# Reading a nanobody interface on a DUF3221 domain-containing protein

The target is a DUF3221 domain-containing protein from *Longimicrobium* sp. No binding has been measured here: the structures and the effects of the substitutions alike are computed predictions.

Target sequence: MNRMWILLAAALAAGCGMPSAATLPDEAPSIEGTIQQSSAILAGRRILVEATTPVAGREPAAYITVLPGADVLAGSGETVVRASADELVAGARVRVWFTGPVAESLPVQATAGPVLILR

Starting nanobody, numbered sequentially along the chain: EVQLLESGGGLVQAGDSLRLSCAASGRTSSLKVMGWFRQAPGKEREFVAAIYLSVGRAYYADSVKGRFTISRDNAKNTVYLQMNSLKPEDTAIYYCAAIPELTPGSRGDLEGWNYWGQGTQVTVSS

Predicted starting complex, target first:
């Protein structure tokens, strides 16, 4: 009759009242290249990226879904700021870090984590 | 204007190996991907393998993974399909195909492949 619910109160790292600073992952991007196609879709945006300098062992092209909650950043030199997904247009240069599984199609299909627009 | 010419087909026994070649000619500098499809009697044409010409990244149908290897020689504008451990169910006409412009879609979507060879017959007897 006495079930002790140990509520592990996950200590929320209460990130305070300030928004998190825009940061990029430490690892190399999953793909770096030029957006060849960009379409608005019901749940965000879908982009086709071709690698600018294809690298053996990495995907030379990817069809990427950018969800509304994705971190879209822009940078020139050493600084990055938040940017709009509306800037993800054909001709834009980007670095994309994938999140979740990658579907083995041609090109592969992936979901964006952070996206950096290179200005 | 790209032309694709397959060669290397033939009659072999189950367990044998065979190497197909596909030579591209014409405006080959525009090509981004080359690959192989096959069509068995009474069946639809199906994807076998593809390779990005820029870096050699390759993809395979599940039915051939571990047995077939696609490779390229850009100096000769040629791709190869090394087919090992052949089975009677691999019997088909094998077609070379090429893509000059990437489009979103599955590997088996024939509409995404702009150039096709005439095919080479592979027959695997038991």
């Amino acid at each position: 009759m006495n079930r002790m619910w140990i509520l592990l109160a996950a200590a929320l790292a209460a990130g305070c009242g300030m928004p998190s600073a825009a940061t990029l992952p430490d690892e190399a991007p999953s793909i770096e290249g030029t957006i060849q196609q960009s379409s608005a879709i019901l749940a965000g945006r879908r982009i086709l990226v071709e690698a600018t300098t294809p690298v053996a062992g990495r995907e030379p092209a990817a069809y990427i879904t950018v969800l509304p909650g994705a971190d879209v950043l822009a940078g020139s030199g050493e600084t990055v700021v938040r940017a709009s997904a509306d800037e993800l247009v054909a001709g834009a240069r980007v670095r994309v870090w994938f999140t979740g599984p990658v579907a083995e199609s041609l090109p592969v299909q992936a979901t964006a984590g952070p996206v950096l627009i290179l200005r | 204007e790209v032309q694709l010419l397959e060669s290397g087909g033939g009659l072999v026994q189950a367990g044998d190996s065979l190497r197909l070649s596909c030579a591209a000619s014409g405006r080959t500098s525009s090509l981004k991907v080359m690959g192989w499809f096959r069509q068995a009697p009474g069946k639809e044409r199906e994807f076998v393998a593809a390779i990005y010409l820029s870096v050699g990244r390759a993809y395979y149908a599940d039915s051939v993974k571990g047995r077939f290897t696609i490779s390229r020689d850009n100096a000769k504008n040629t791709v190869y399909l090394q087919m090992n451990s052949l089975k009677p169910e691999d019997t088909a006409i094998y077609y070379c195909a090429a893509i000059p412009e990437l489009t979103p879609g599955s590997r088996g979507d024939l509409e995404g492949w702009n150039y096709w060879g005439q095919g080479t017959q592979v027959t695997v007897s038991s």

## R57Y

What happens when a positively charged residue facing an acid becomes an aromatic one? Arg57 of the binder sits in CDR2, where it forms a salt bridge with the target's Glu59 and packs against the target's Pro60. R57Y replaces it with Tyr.

The design is a poorer predicted binder than the parent sequence, the best design so far, which here is the starting nanobody. The parent sequence therefore stays as it is. The modelled position of Tyr57 is too uncertain to list new contacts. A likely reason for the drop is charge: Tyr cannot replace the salt bridge to Glu59.

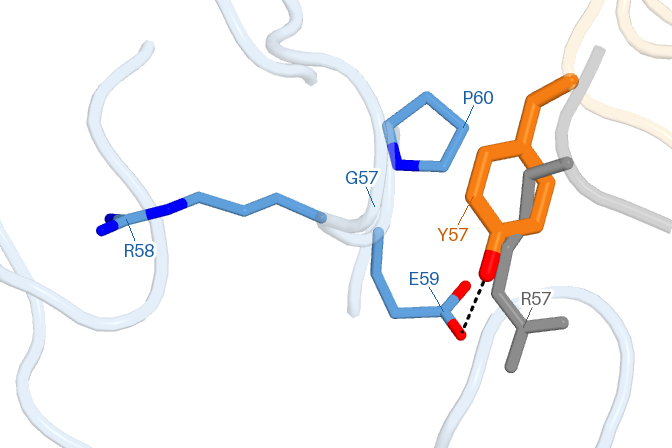
R57Y in close-up, with the old side chain in gray, the new one in orange and the target's Gly57, Arg58, Glu59 and Pro60 in blue. The close-ups each come from a single predicted structure, whose polar contacts are dashed; the discussion ignores those that don't recur across predictions.

## V33D and P104N

Can two nonpolar residues give way to polar ones? Val33, in CDR1, only grazes the target's Leu106. Pro104, in CDR3, packs against the target's Tyr63. This design makes both substitutions together, V33D and P104N.

It ranks much worse than the parent sequence, which is kept. Neither new side chain has a dependable modelled position. Asp33 brings a negative charge to a spot beside a nonpolar target residue, a plausible cost, but the two substitutions are not separated, so neither can be blamed alone.

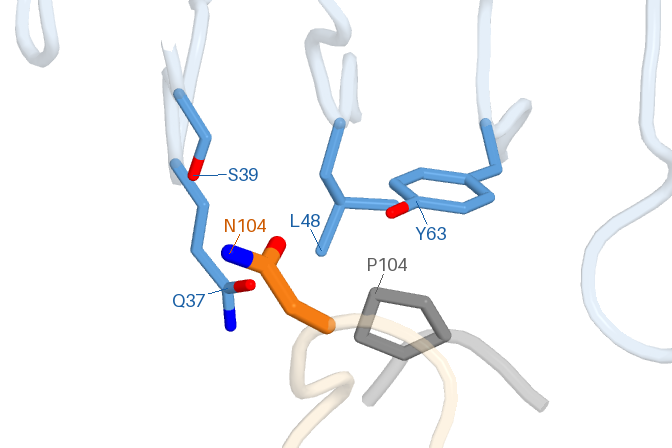
P104N in close-up, the variant laid onto the earlier design's pose, with the target's Gln37, Ser39, Leu48 and Tyr63.

## S54I

Does a small CDR2 residue at the edge of a proline patch benefit from becoming larger and greasier? Ser54 lightly touches the target's Pro54 and Pro60. S54I puts a branched, nonpolar side chain there.

The substitution is predicted to be harmful, and the parent sequence is unchanged. Where Ile54 would settle is unclear from the model. Its extra size may be hard to accommodate, even though its nonpolar character looks compatible with proline.

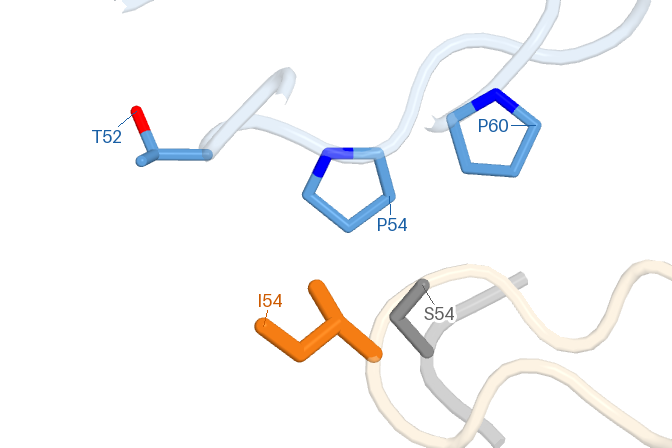
S54I in close-up, with the target's Thr52, Pro54 and Pro60.

## K32N

How much does the charge at position 32 matter? Lys32, in CDR1, packs against the target's Glu50 and forms a salt bridge with it. K32N keeps a polar side chain but removes the positive charge and shortens the reach.

Binding is predicted to weaken greatly, so Lys32 remains in the parent sequence. No reliable contacts can be assigned to Asn32. Because this substitution is made alone, the loss belongs to it, and the missing charge opposite Glu50 is the likely reason.

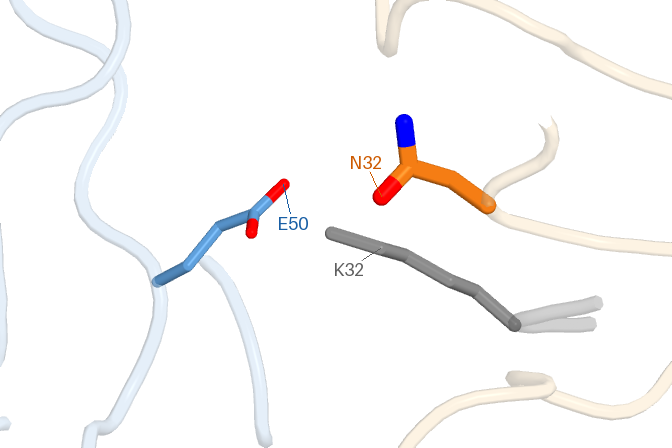
K32N in close-up, with the target's Glu50.

## G105Q

Would a long polar side chain add anything where there is none? Gly105, in CDR3, lightly touches the target's Ser105 and Leu106. G105Q introduces an amide-tipped side chain.

Predicted affinity is about the same, and the parent sequence is not replaced. In the model, residue 105 gains a hydrogen bond between its own backbone and that of the target's Leu106, while the binder's Arg107 loses its packing on Leu106. The Gln side chain itself shows no contact, which may be why its added polarity brings no clear benefit.

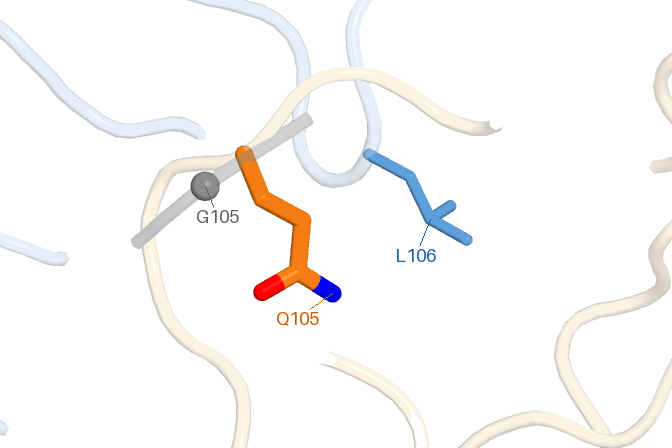
G105Q in close-up, with the target's Leu106.

## S54M and I99V

Is a flexible nonpolar side chain at position 54 a better fit than a branched one? S54M is paired here with I99V in CDR3. Ser54 still only brushes the target's Pro54 and Pro60, and Ile99 has no lasting contact with the target.

The pair ranks worse, leaving the parent sequence in place. Neither new residue is placed reliably enough to describe its contacts. Met54 is, like Ile, much larger than Ser, so crowding is again a possible reason, but I99V could also contribute.

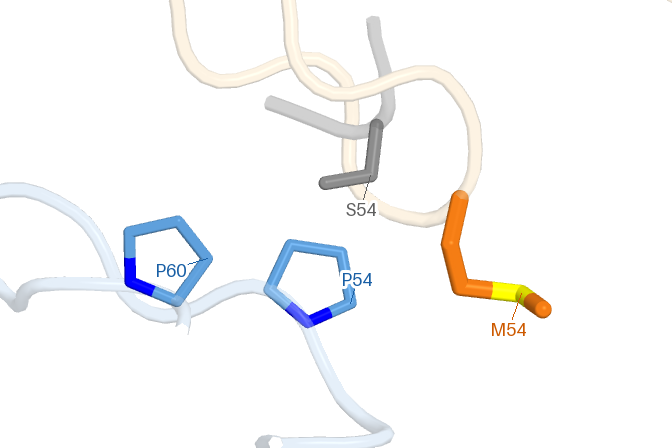
S54M in close-up, with the target's Pro54 and Pro60.

## L102Y

Could an aromatic ring do the work of a compact greasy side chain? Leu102, in CDR3, packs against the target's Leu48 and Glu50. L102Y is the only substitution in this design.

It is a poorer predicted binder, so Leu102 is retained in the parent sequence. Tyr102 packs on the target's Leu48, Ala61 and Pro107, and its backbone hydrogen-bonds to Gln37, but the packing on Glu50 is gone. The contact list is no shorter than before, so it does not explain the result; the greater bulk of Tyr may carry a cost that the contacts do not show.

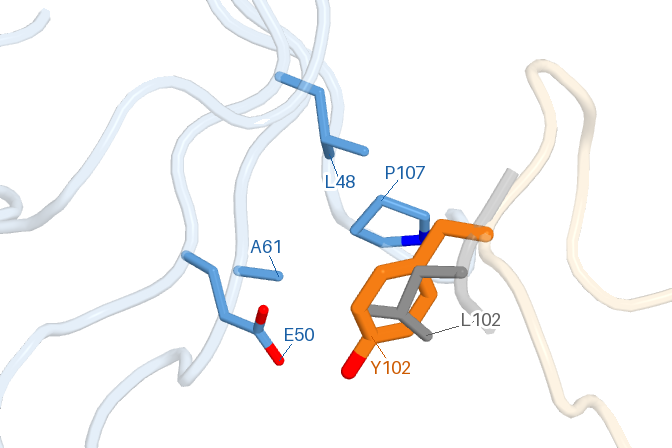
L102Y in close-up, with the target's Leu48, Glu50, Ala61 and Pro107.

## Y52G and P104M

What if one contact residue loses its side chain while another gains a longer one? Tyr52, in CDR2, packs on the target's Pro60, Ala61 and Leu106, and Pro104 packs on Tyr63. Y52G and P104M are made together.

Predicted affinity is much lower, and the parent sequence carries on unaltered. The model does not settle the contacts of either new residue. Gly52 has no side chain with which to cover the nonpolar surface that Tyr52 covered, a likely contributor, though the share due to Met104 remains unknown.

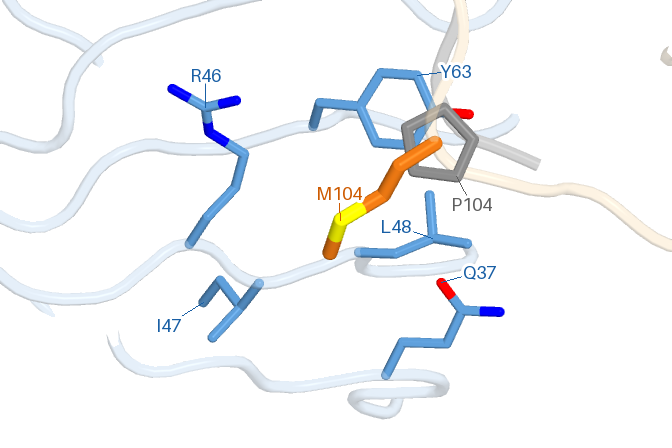
P104M in close-up, with the target's Arg46, Ile47, Leu48 and Tyr63.

## S54N

If position 54 stays polar, can it be larger? S54N exchanges Ser54, with its light touch on the target's Pro54 and Pro60, for a bulkier amide side chain.

The design ranks worse than the parent sequence, which is again kept. Asn54 does pack on the target's Pro54, so an added contact does not bring a better prediction. Size is the feature Asn shares with the other replacements tried here, making limited room a reasonable inference.

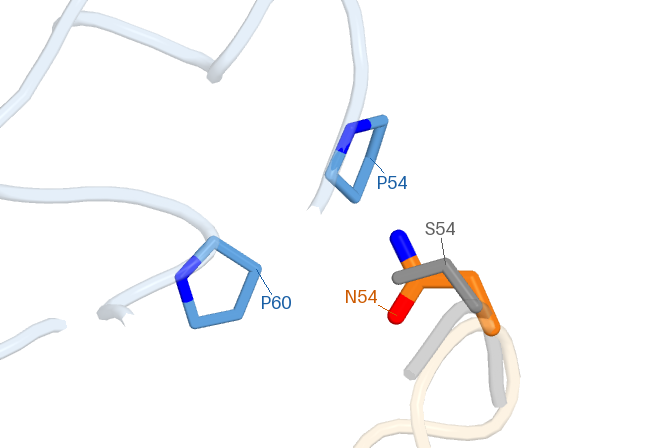
S54N in close-up, with the target's Pro54 and Pro60.

## L102K

Can position 102 carry a positive charge, given that an acid lies nearby? Leu102 packs on the target's Leu48 and Glu50. L102K replaces its greasy side chain with a long, charged one.

The substitution is predicted to be very harmful, and the parent sequence keeps Leu102. Lys102 has no dependable position in the model. A charged group is probably a poor replacement for Leu beside the nonpolar Leu48, and the nearness of Glu50 evidently does not make up for it in the prediction.

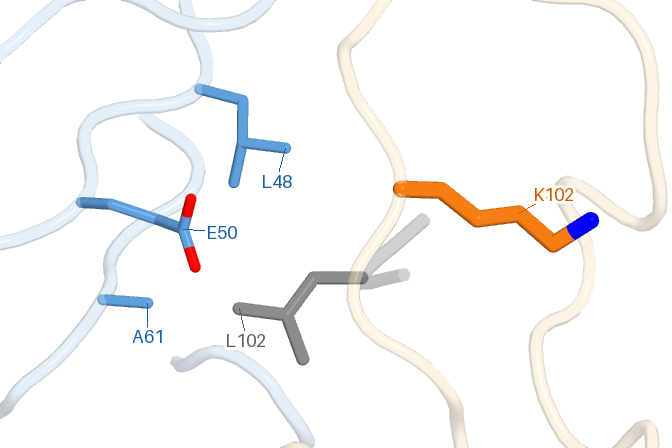
L102K in close-up, the variant laid onto the earlier design's pose, with the target's Leu48, Glu50 and Ala61.

## Y59H and P104Y

What does a tyrosine at position 104 do, alongside a histidine at 59? Tyr59, in CDR2, hydrogen-bonds to the target's Glu59 and packs on Leu106. Pro104 packs on Tyr63. Y59H and P104Y enter together.

This design is a far better predicted binder and becomes the new parent sequence. His59 keeps both of the contacts Tyr59 had. Tyr104 packs on the target's Arg46, Tyr63 and Gln109, hydrogen-bonds to Gln109, and makes a backbone hydrogen bond to Tyr63. Nearby, Leu102 gains a backbone hydrogen bond to Tyr63 and Arg57 packs on Glu59, while Arg107 loses its packing on Ser105 and the binder's Asp62 lies close to the like-charged Glu104. Tyr104, both aromatic and polar, probably suits this mixed surface, but the pair is not split, so the gain cannot be assigned to it alone.

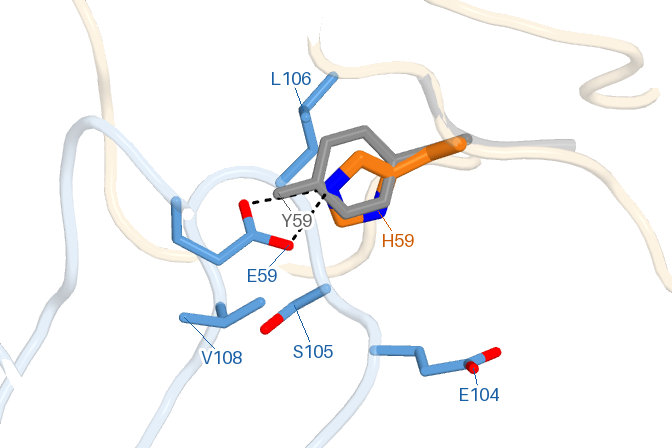
Y59H in close-up, with the target's Glu59, Glu104, Ser105, Leu106 and Val108.

## P100A

Can a residue away from the target affect the prediction? Pro100, in CDR3, has no lasting contact with the target. P100A is added to the new parent sequence by itself.

It is predicted to be helpful, and Ala100 is carried forward. Ala100 makes no lasting target contact either, so the contacts do not explain the gain. Ala restrains the backbone less than Pro does, which may let the loop settle differently, but the model gives no direct evidence of this.

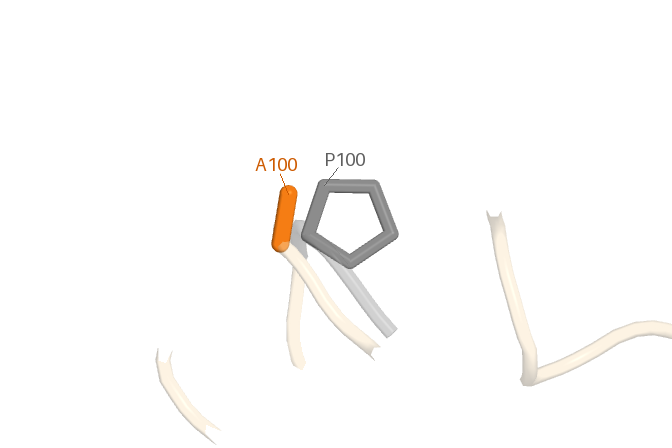
P100A in close-up, with no target residue close enough to be drawn.

## V55S and E101N

Does position 55 prefer a small polar residue to a small greasy one? Val55, in CDR2, packs on the target's Pro54, Val55, Ala56 and Pro60. Glu101, in CDR3, has no steady target contact. V55S and E101N are combined.

The design ranks better than its parent sequence and takes its place. Ser55 still packs on Pro60, its side chain hydrogen-bonds to the backbone of the target's Arg58, and its backbone pairs with that of Gly57. Arg57 shifts its packing from Pro60 to Gly57. Asn101 touches nothing steadily. The polar side chain of Ser55 offers a plausible reason for the gain, though E101N may also play a part.

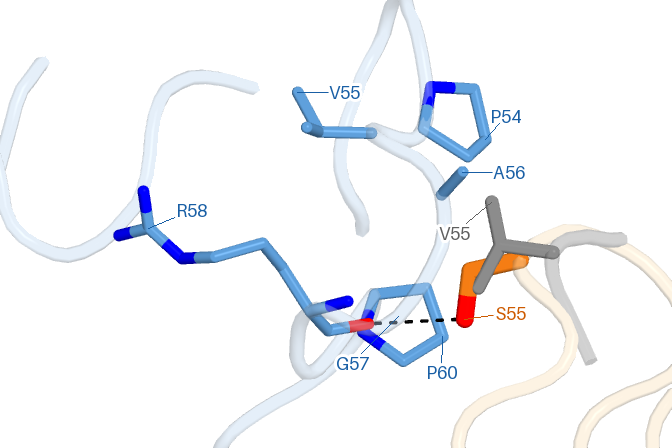
V55S in close-up, with the target's Pro54, Val55, Ala56, Gly57, Arg58 and Pro60.

## R57G and Y104N

What becomes of the interface if positions 57 and 104 both lose their large side chains? Arg57 now packs on the target's Gly57, Arg58 and Glu59, with a salt bridge to Glu59. Tyr104 packs on Arg46, Tyr63 and Gln109 and hydrogen-bonds to Tyr63 through its backbone and to Gln109. R57G and Y104N change both.

Binding is predicted to weaken greatly, so the parent sequence retains Arg57 and Tyr104. Gly57 merely grazes Gly57 and Arg58 of the target, and Asn104 packs only on Tyr63. Backbone hydrogen bonds from Leu102 to Gln37 and Tyr63, and from Gly105 to Gln109, also disappear. Loss of the charge at 57 and of the aromatic ring at 104 are both likely costs, in unknown proportion.

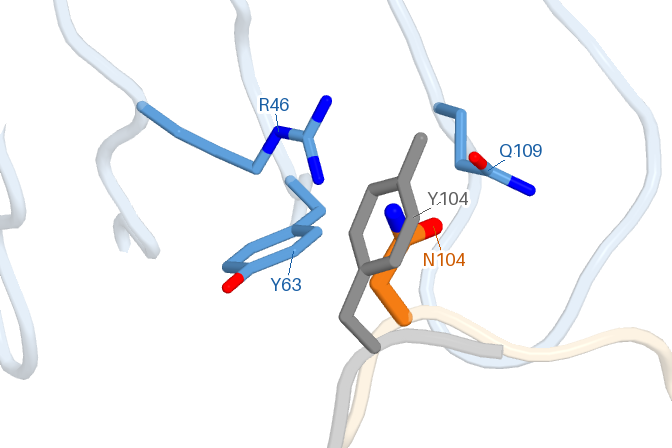
Y104N in close-up, with the target's Arg46, Tyr63 and Gln109.

## Y52L and R57F

Can purely nonpolar side chains serve at positions 52 and 57? Tyr52 packs on the target's Pro60 and Leu106; Arg57 holds its salt bridge to Glu59 and packs on Gly57, Arg58 and Glu59. Y52L and R57F are made together.

The result is a much poorer predicted binder, and neither substitution enters the parent sequence. The new contacts cannot be read reliably. Phe57 cannot pair with the charge of Glu59, a probable part of the loss; how much Leu52 adds is not resolved.

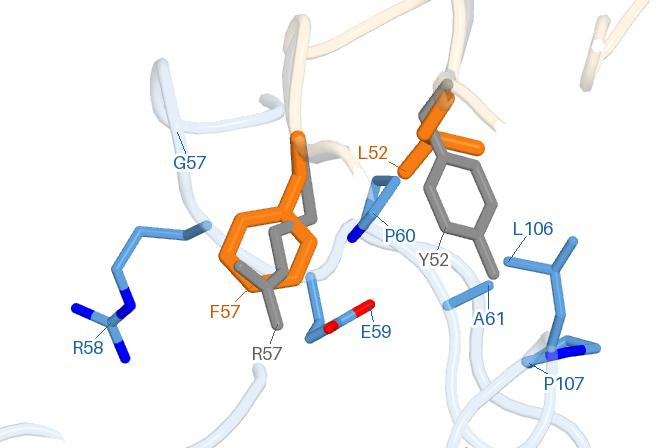
R57F and Y52L in close-up, the variant laid onto the earlier design's pose, with the target's Gly57, Arg58, Glu59, Pro60, Ala61, Leu106 and Pro107.

## S55F

Is there room for a large aromatic side chain at position 55? Ser55 packs on the target's Pro60, hydrogen-bonds to the backbone of Arg58, and pairs backbone to backbone with Gly57. S55F is tested alone.

Predicted affinity is lower, and Ser55 stays in the parent sequence. Phe55 packs on the target's Ala51, Pro54 and Pro60, but Ser55's hydrogen bonds are lost. Around it, Tyr52 gains packing on Ala61 and Arg57 on Pro60, while Ser54 loses Pro54 and Arg57 loses Gly57 and Arg58. The bulk of Phe probably disturbs its neighbours more than its new packing repays.

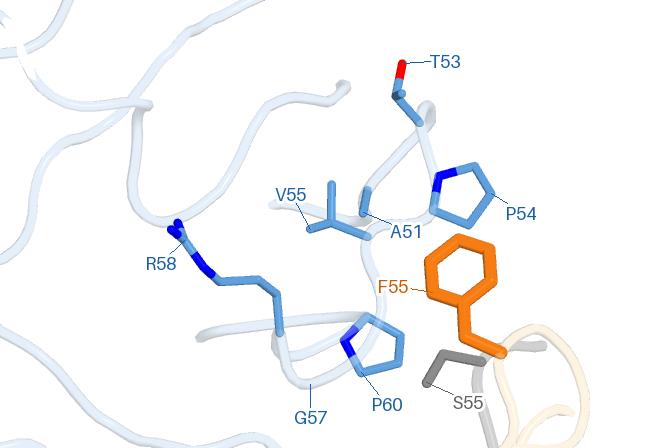
S55F in close-up, with the target's Ala51, Thr53, Pro54, Val55, Gly57, Arg58 and Pro60.

## S55V and L102Y

How do Val55 and Tyr102 fare in the improved setting? Ser55 has the contacts just described. Leu102 packs on the target's Leu48, Glu50 and Pro107, with backbone hydrogen bonds to Gln37 and Tyr63. S55V and L102Y are introduced together.

The pair is predicted to be roughly neutral, and the parent sequence is left as it was. Val55 packs on the target's Pro54, Val55 and Pro60 but loses Ser55's hydrogen bonds. Tyr102 keeps Leu102's contacts and adds packing on Ala61 and Tyr63. Elsewhere, Phe47 packs on Leu106, Arg107 on Ser105, and Thr103 gains a backbone hydrogen bond to Tyr63, while Arg57 loses packing on Gly57 and Arg58, and Lys65 loses its salt bridge to Glu104. Gains and losses may offset each other, hiding the effect of either substitution.

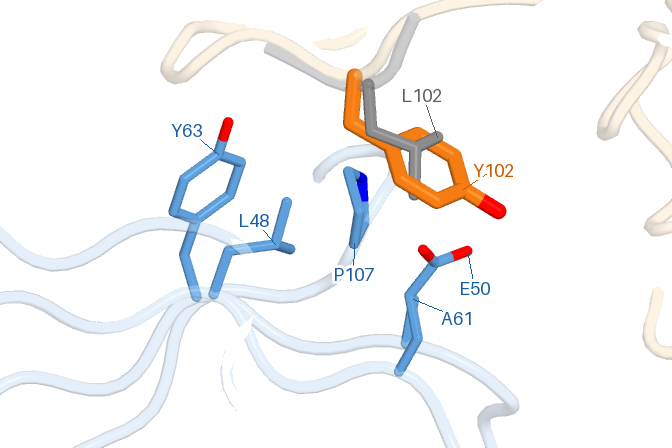
L102Y in close-up, with the target's Leu48, Glu50, Ala61, Tyr63 and Pro107.

## The best design

The best predicted binder carries Y59H, P104Y, P100A, V55S and E101N, and ranks far better than the starting nanobody.

Final sequence: EVQLLESGGGLVQAGDSLRLSCAASGRTSSLKVMGWFRQAPGKEREFVAAIYLSSGRAHYADSVKGRFTISRDNAKNTVYLQMNSLKPEDTAIYYCAAIANLTYGSRGDLEGWNYWGQGTQVTVSS

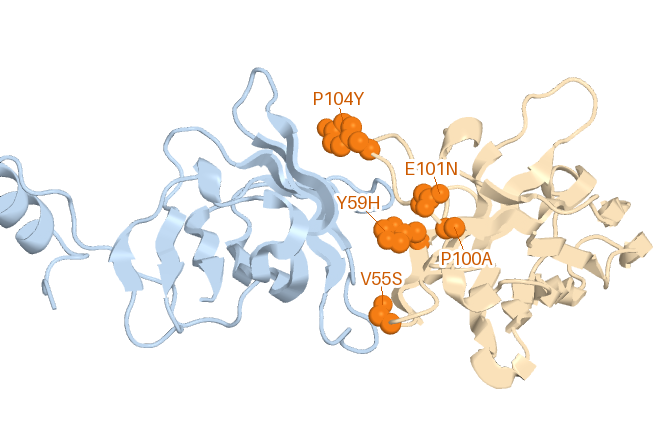
The whole final complex, with the target in pale blue, the binder in pale orange and the side chains that differ from the start as orange spheres.

## What this target wants from a binder

The predictions favor positive charge opposite the target's acids. Lys32 faces Glu50, and replacing it alone is costly. Arg57 faces Glu59, and every uncharged replacement tried there comes with a poorer prediction, though only Tyr was tested alone.

At position 104, they favor an aromatic side chain that can also hydrogen-bond, set against the target's Arg46, Tyr63 and Gln109. Tyr arrives with the largest gain and Asn accompanies large losses, always alongside another substitution. Tyr52 looks worth keeping against Pro60 and Leu106, with the same caution. His59 retains the contacts of Tyr59, but its own effect is unknown.

Near the target's prolines, small residues are favored. Position 54 does best with Ser among the residues tried. Position 55 suits Ser and may tolerate Val, but Phe is too much. At position 102, Leu is the safe choice: Lys is strongly disfavored, and Tyr is worse alone but roughly neutral in a later pairing.

Gly105 gains nothing clear from a longer side chain, and P100A shows that a residue without target contacts can still matter. What the predictions advise against is removing charge that faces an acid, placing charge beside Leu48, crowding the proline patch, and assuming that more contacts mean a better binder.